A nanobody against a DRTGG domain

How can a few protein loops grip a largely helical surface where greasy methionines and leucines lie among polar and charged groups? A binder has to cover the hydrocarbon without stranding the polar atoms beside it. That was the problem posed by a DRTGG domain-containing protein from Erysipelotrichaceae.

Target sequence: MRADEITGAVHAVTLHTADAGWKEKEYSAAFATDLMSDALAMIQKSPESTVLITGLCNAQVLRTAEMLDVNLVIIVRGKHLSDLDLSIADEMNISLFSTDLTMYETCGILYEKGLHGI

Starting nanobody: QVQLQESGGGTVQPGGSLKLSCSAAPEYFSRLVLSGWFRQAPGQEREFVAGIIKVNGKTYYADSVKGRFTISRDNAMNAVYLQMNSVKAEDTAVYYCAALSADDDEYNDYLYAYWGQGTQVTVSS

Structure prediction before any mutation:
């Protein structure tokens, strides 16, 4: 599933985009958690094609994504990062989006479209 | 509870080498998802030195140690190592092992929840 299809499906607004070509990147799985220790434990296979979905909205999400080589993050419940935290995303080549949907709604929509768990 | 045991500290001449070890009991070590080293010199704040991620083996270094220090993880020995090469007087500090377990429900802003007691490294001129 392409990044622009994923973000469109959940009506996400852009917080930050990676390098040119982010829209065409393909993703095969998603993982949803509010605990970054779970992300670090569970995201093992194909992190570059795994979407991280979280209600956590701070620099810790970006650091965890960088550590795992995850490059697409969706923040749920309409949260936004500060300008300082967004400058960190630019250095890490991470595409970051926000949706007004809840985590369950976001996961449900994407799962129905064939983006399954890890 | 996770208990981290540092070893390998001591006195080393400038330009020399030293290897630090951090271990935990096997049942706890296998659950550490993030491991690292920090250091604190007298009158200074504790600073990050190096980190390693269990799941992908990726390593991170402070700019001050890049190219001189190497962090590694040995699952068979239940240990994380810091190989210190080309040491300088500015490397003199107490070195702390730090980690995050997969079982942690809480973490601080730096993600590290567990800390060792520290081991002294002294670079003597």
């Amino acid at each position: 599933m392409r990044a622009d299809e994923i973000t469109g499906a959940v009506h996400a607004v852009t917080l930050h985009t990676a390098d040119a070509g982010w829209k065409e990147k393909e993703y095969s799985a998603a993982f949803a958690t509010d605990l970054m220790s779970d992300a670090l434990a569970m995201i093992q296979k194909s992190p570059e094609s795994t979407v991280l979905i979280t209600g956590l909205c701070n620099a810790q999400v970006l650091r965890t994504a960088e550590m795992l080589d995850v490059n697409l993050v969706i923040i749920v419940r309409g949260k936004h990062l500060s300008d300082l935290d967004l400058s960190i995303a630019d250095e890490m080549n991470i595409s970051l989006f926000s949706t007004d949907l809840t985590m369950y709604e976001t996961c449900g929509i994407l799962y129905e479209k064939g983006l399954h768990g890890i | 509870q996770v208990q981290l045991q540092e070893s390998g500290g001591g006195t080393v001449q400038p330009g020399g080498s030293l290897k630090l070890s951090c271990s935990a009991a096997p049942e706890y070590f296998s659950r550490l998802v993030l491991s690292g080293w920090f250091r604190q010199a007298p009158g200074q704040e504790r600073e990050f030195v190096a980190g390693i991620i269990k799941v992908n083996g990726k390593t991170y270094y402070a700019d001050s140690v890049k190219g001189r220090f190497t962090i590694s993880r040995d699952n068979a020995m239940n240990a994380v190592y810091l190989q210190m090469n080309s040491v300088k007087a500015e490397d003199t500090a107490v070195y702390y092992c730090a980690a995050l377990s997969a079982d942690d429900d809480e973490y601080n802003d730096y993600l590290y929840a567990y800390w060792g007691q520290g081991t002294q490294v002294t670079v003597s001129s």

All structures were models, and every gain, loss or tie was calculated rather than measured. Numbering is sequential along each chain, not an antibody scheme. Substitutions were made in the nanobody, always on the reference, meaning the leading design at that point.

1. Changing V to S at position 33, in CDR1, gave a poorer predicted binder. The valine had rested against target L40 and A41, whereas the serine design could not be placed reliably. A small hydroxyl side chain was probably a weak partner for that nonpolar patch.

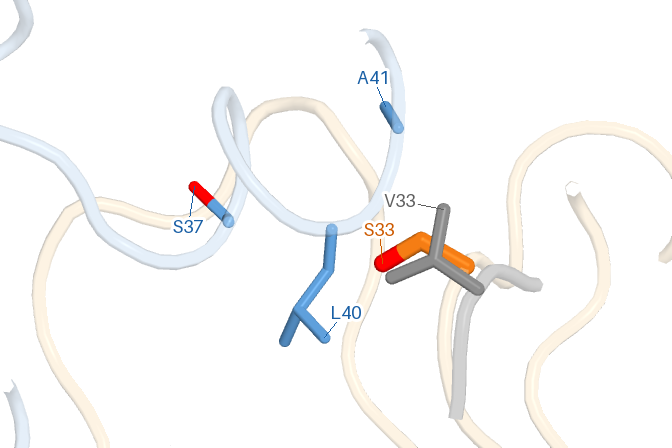
V to S at 33 near target S37, L40 and A41, with the old side chain gray, the new one orange and target residues blue. The close-ups each come from a single predicted structure, whose polar contacts are dashed; the discussion ignores those that don't recur across predictions.

2. D to N at position 109, in CDR3, left computed binding about level. A backbone hydrogen bond with target Q60 gave way to a hydrogen bond with target N58. The negative charge seemed dispensable, but the reference stayed.

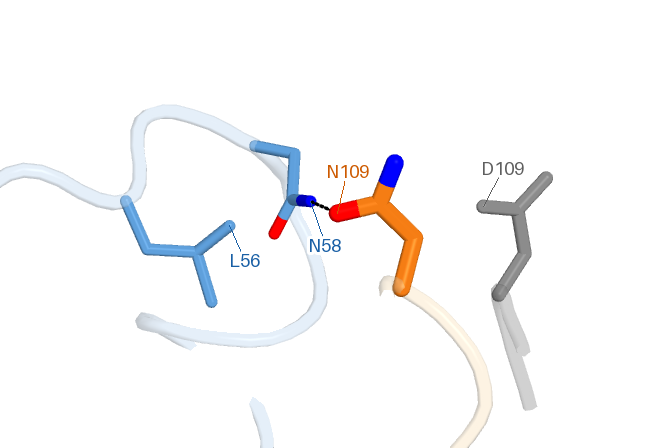
D to N at 109 near target L56 and N58, with the old binder laid onto the new pose.

3. With V to K at position 33, computed binding went down. No dependable arrangement emerged to replace the valine's contacts with target L40 and A41. Like serine, the long, charged lysine presumably suited this patch less than a compact hydrocarbon did.

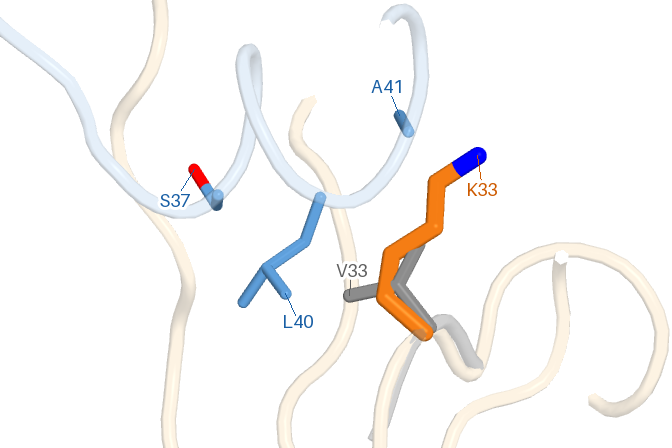
V to K at 33, laid onto the earlier pose beside target S37, L40 and A41.

4. V to I at position 55, in CDR2, together with N to T at 108, in CDR3, brought a predicted gain and became the reference. The valine had met target Q44, and the longer isoleucine also reached M42 and I43. Threonine kept the backbone hydrogen bond with target Q60. Neither substitution could be credited separately.

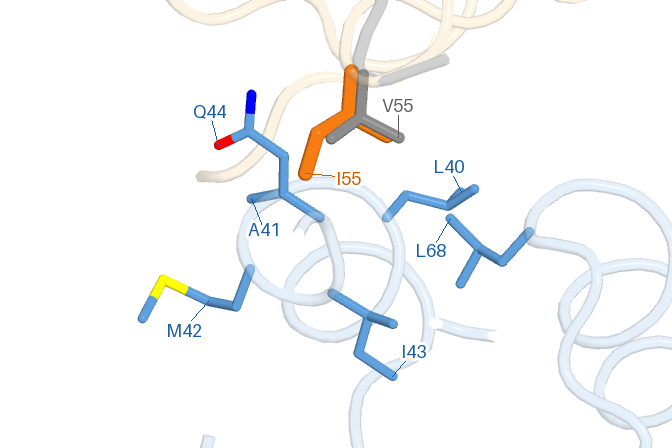
V to I at 55 among target L40, A41, M42, I43, Q44 and L68.

5. Y to L at position 60, in CDR2, was inferior by the score. The tyrosine had lain against target M67 and hydrogen-bonded to the backbone of E66 and M67. Leucine has no hydroxyl to do that, which may explain why the complex became uncertain in this background.

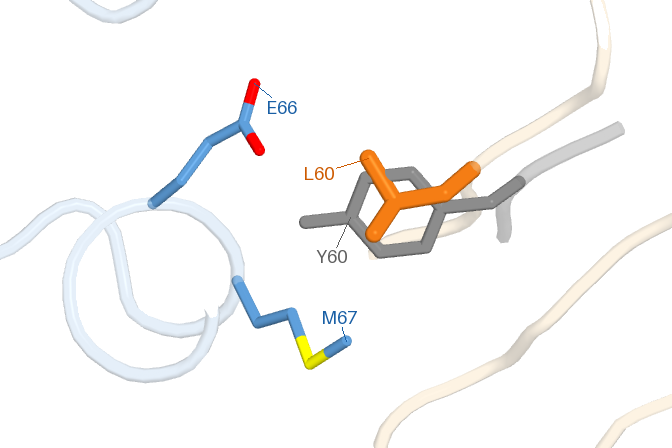
Y to L at 60 beside target E66 and M67.

6. The next design combined I to L at 53 and Y to L at 60, in CDR2, with A to I at 102, in CDR3. It was a better predicted binder and became the reference. Position 53 extended its contact from target M67 to L40 and L68, L60 lay against target E66 and M67, and position 102 remained peripheral. Elsewhere, contacts were both gained and lost. Since L60 alone had been a predicted loss, its effect evidently depended on its companions, perhaps on the broader nonpolar coverage from L53.

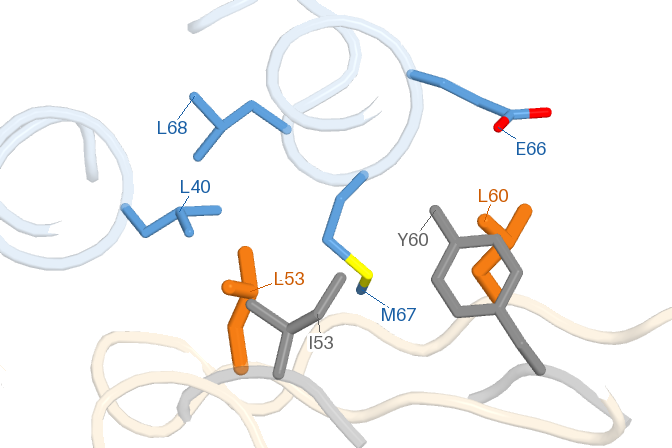
I to L at 53 and Y to L at 60, with target L40, E66, M67 and L68.

7. T to G at position 108 raised computed binding, and the glycine was carried forward. The backbone hydrogen bond with target Q60 disappeared, leaving only a glancing contact, so this position's contacts did not explain the gain. Glycine may have let CDR3 settle more comfortably.

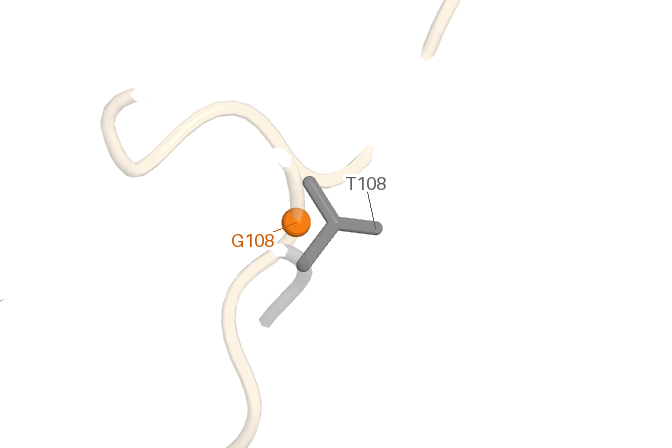
T to G at 108, with no target residue close enough to draw.

8. L to Q at position 34, in CDR1, with Y to V at 107, in CDR3, caused a large predicted loss. The leucine had covered target L40 and M67, which the polar glutamine only brushed. The tyrosine had contacted target M36 and Q60 and hydrogen-bonded with M36, S37 and Q60, while valine kept only a contact with Q60. Either substitution could have been costly.

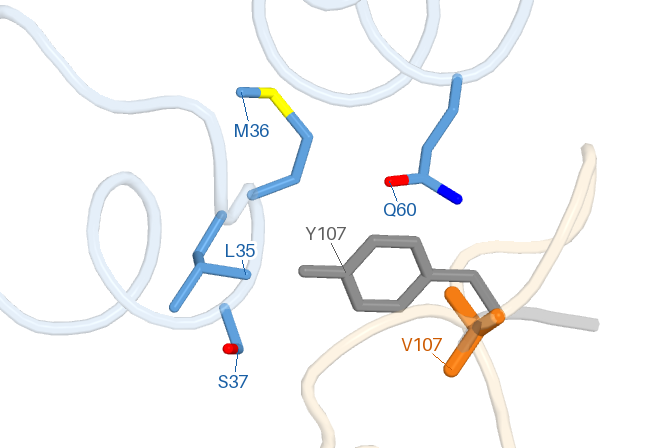
Y to V at 107 near target L35, M36, S37 and Q60.

9. Three CDR3 substitutions, L to H at 100, I to L at 102 and D to Y at 104, made a much poorer predicted binder. The original residues had lined target S37 and D38, with D104 making a backbone hydrogen bond to S37. The variant had no trustworthy placement. Two new rings might have crowded this stretch, though no single cause was isolated.

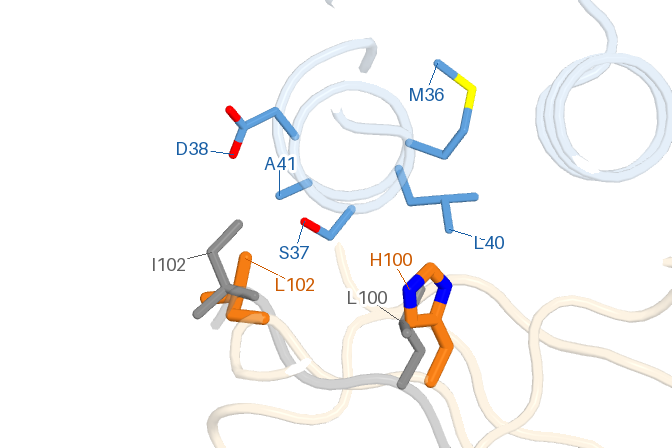
L to H at 100 and I to L at 102, with target M36, S37, D38, L40 and A41.

10. Computed binding fell sharply with I to T at 52, in CDR2, plus S to E at 101 and Y to E at 110, in CDR3. I52 and S101 had been marginal to the interface, while Y110 had leaned on target R63. The new complex was too uncertain to interpret. Removing the ring, or adding acids to an already acidic loop near target D38, could have contributed.

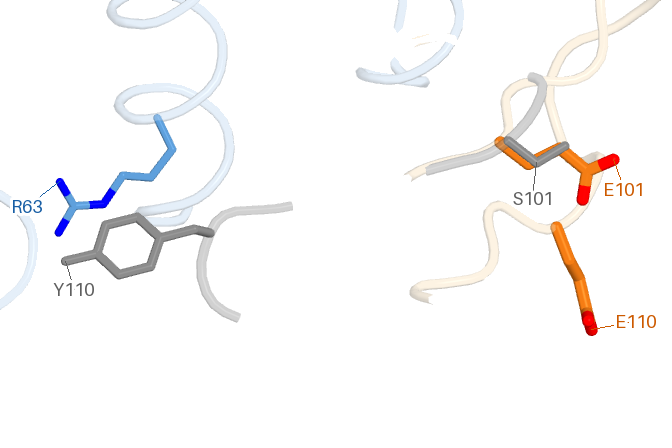
Y to E at 110 and S to E at 101, laid onto the earlier pose with target R63.

11. G to K at position 51, in CDR2, with L to A at 111, in CDR3, was far inferior by the score. The lysine touched target M67, which glycine had hardly reached. But where the leucine had spanned target Q60, R63 and T64, alanine merely grazed Q60. Lost helix coverage and a bulky charge at 51 were both plausible causes.

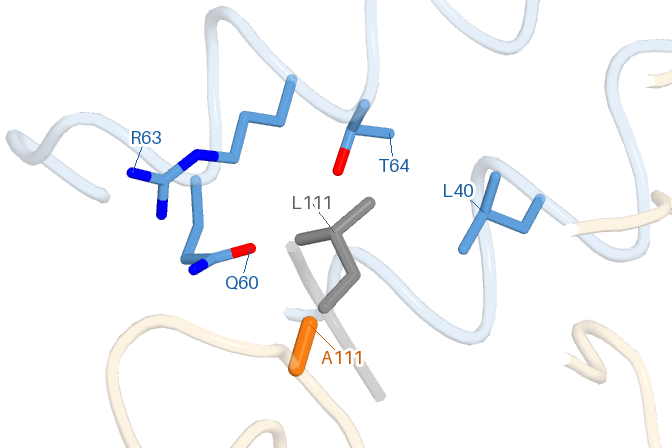
L to A at 111 with target L40, Q60, R63 and T64.

12. S to V at position 101 was expected to hurt. Both residues only skimmed target S37, so the effect was probably indirect. Binder D103 gained a backbone hydrogen bond with S37 but approached the like-charged target D38, and binder L53 lost contact with target M67 and L68.

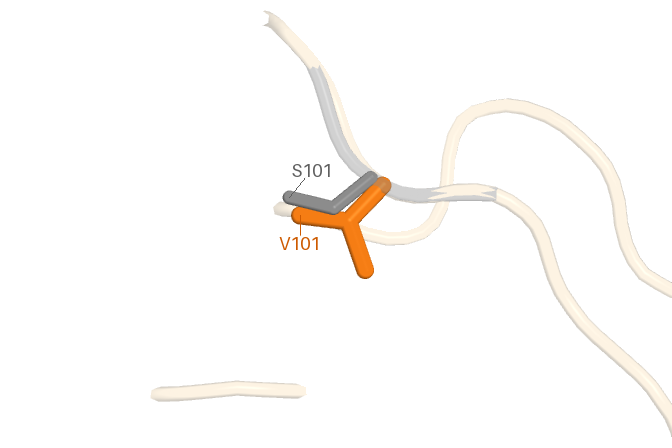
S to V at 101, with no target residue near enough to show.

13. L to Y at 60, L to F at 100 and Y to I at 110 together produced a large predicted loss. The old residues had met target E66 and M67, S37, and R63, respectively, and no convincing complex formed without them. Tyrosine at 60 had served in earlier references, which cast some suspicion on the CDR3 pair.

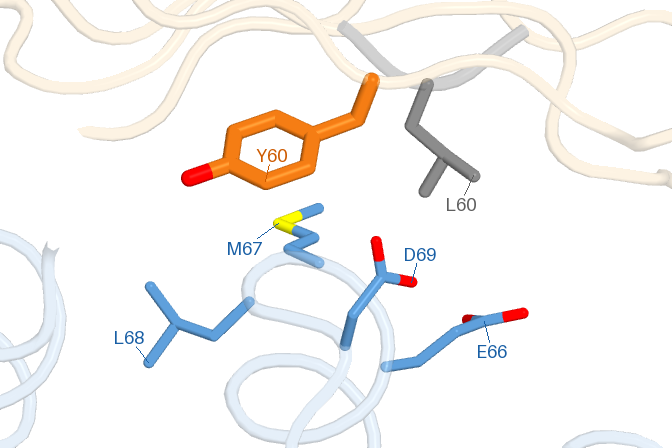
L to Y at 60 beside target E66, M67, L68 and D69.

14. G to L at position 108 lowered computed binding. The backbone hydrogen bond with target Q60 returned, but neighboring binder Y107 lost both its hydrogen bond and its nonpolar contact with target M36. As with threonine, a side chain here seemed to constrain the loop unhelpfully.

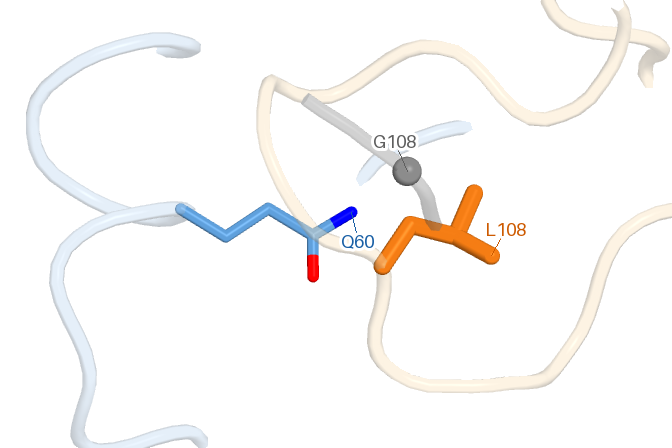
G to L at 108 next to target Q60.

15. I to G at position 55 was superior by the score and became the reference. The isoleucine's side-chain contact and backbone hydrogen bond with target Q44 were lost, and binder N56 moved against Q44 instead. A more flexible CDR2 turn may have allowed that exchange.

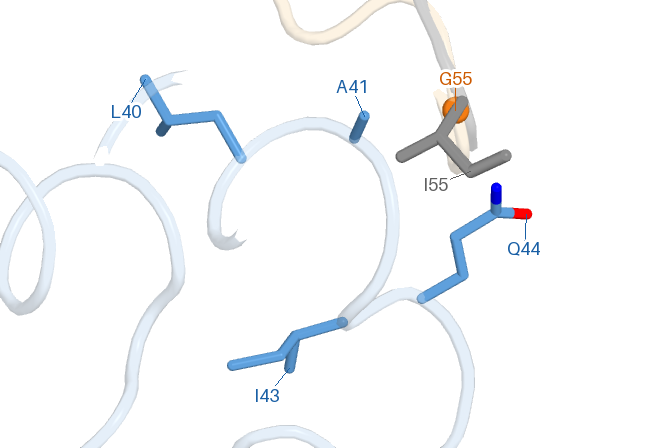
I to G at 55 near target L40, A41, I43 and Q44.

That design was the best overall, carrying L53, G55, L60, I102 and G108. It was a far better predicted binder than the start, although its modelled interface was only moderately certain.

Final nanobody: QVQLQESGGGTVQPGGSLKLSCSAAPEYFSRLVLSGWFRQAPGQEREFVAGILKGNGKTLYADSVKGRFTISRDNAMNAVYLQMNSVKAEDTAVYYCAALSIDDDEYGDYLYAYWGQGTQVTVSS

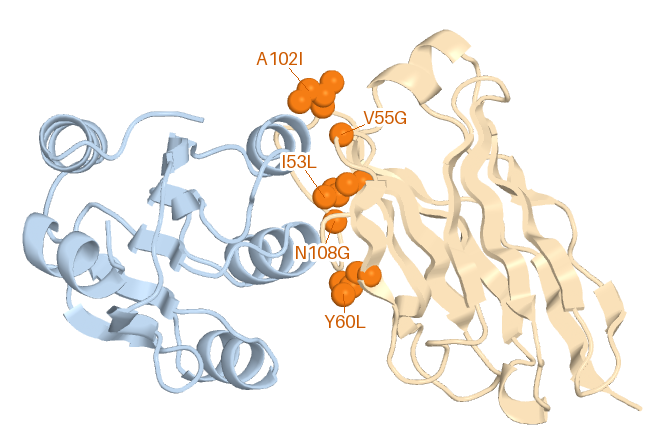
The final complex, with the target pale blue, the binder pale orange and side chains that differ from the start as orange spheres.

What did this target want? The predictions favored nonpolar cover for its L40, A41, M67 and L68, supplied by binder V33, L34 and L53, with L60 acceptable in the right company. In CDR3, they favored keeping Y107 to combine packing and hydrogen bonds at target M36, S37 and Q60, Y110 and L111 along the helix bearing R63, and L100, I102 and D104 beside S37 and D38. Support for most of these came from grouped substitutions and was therefore tentative. Single substitutions favored glycine at binder 55 and 108, even at the cost of a hydrogen bond, and argued against polar or charged residues at 33, valine at 101 and bulk at 108.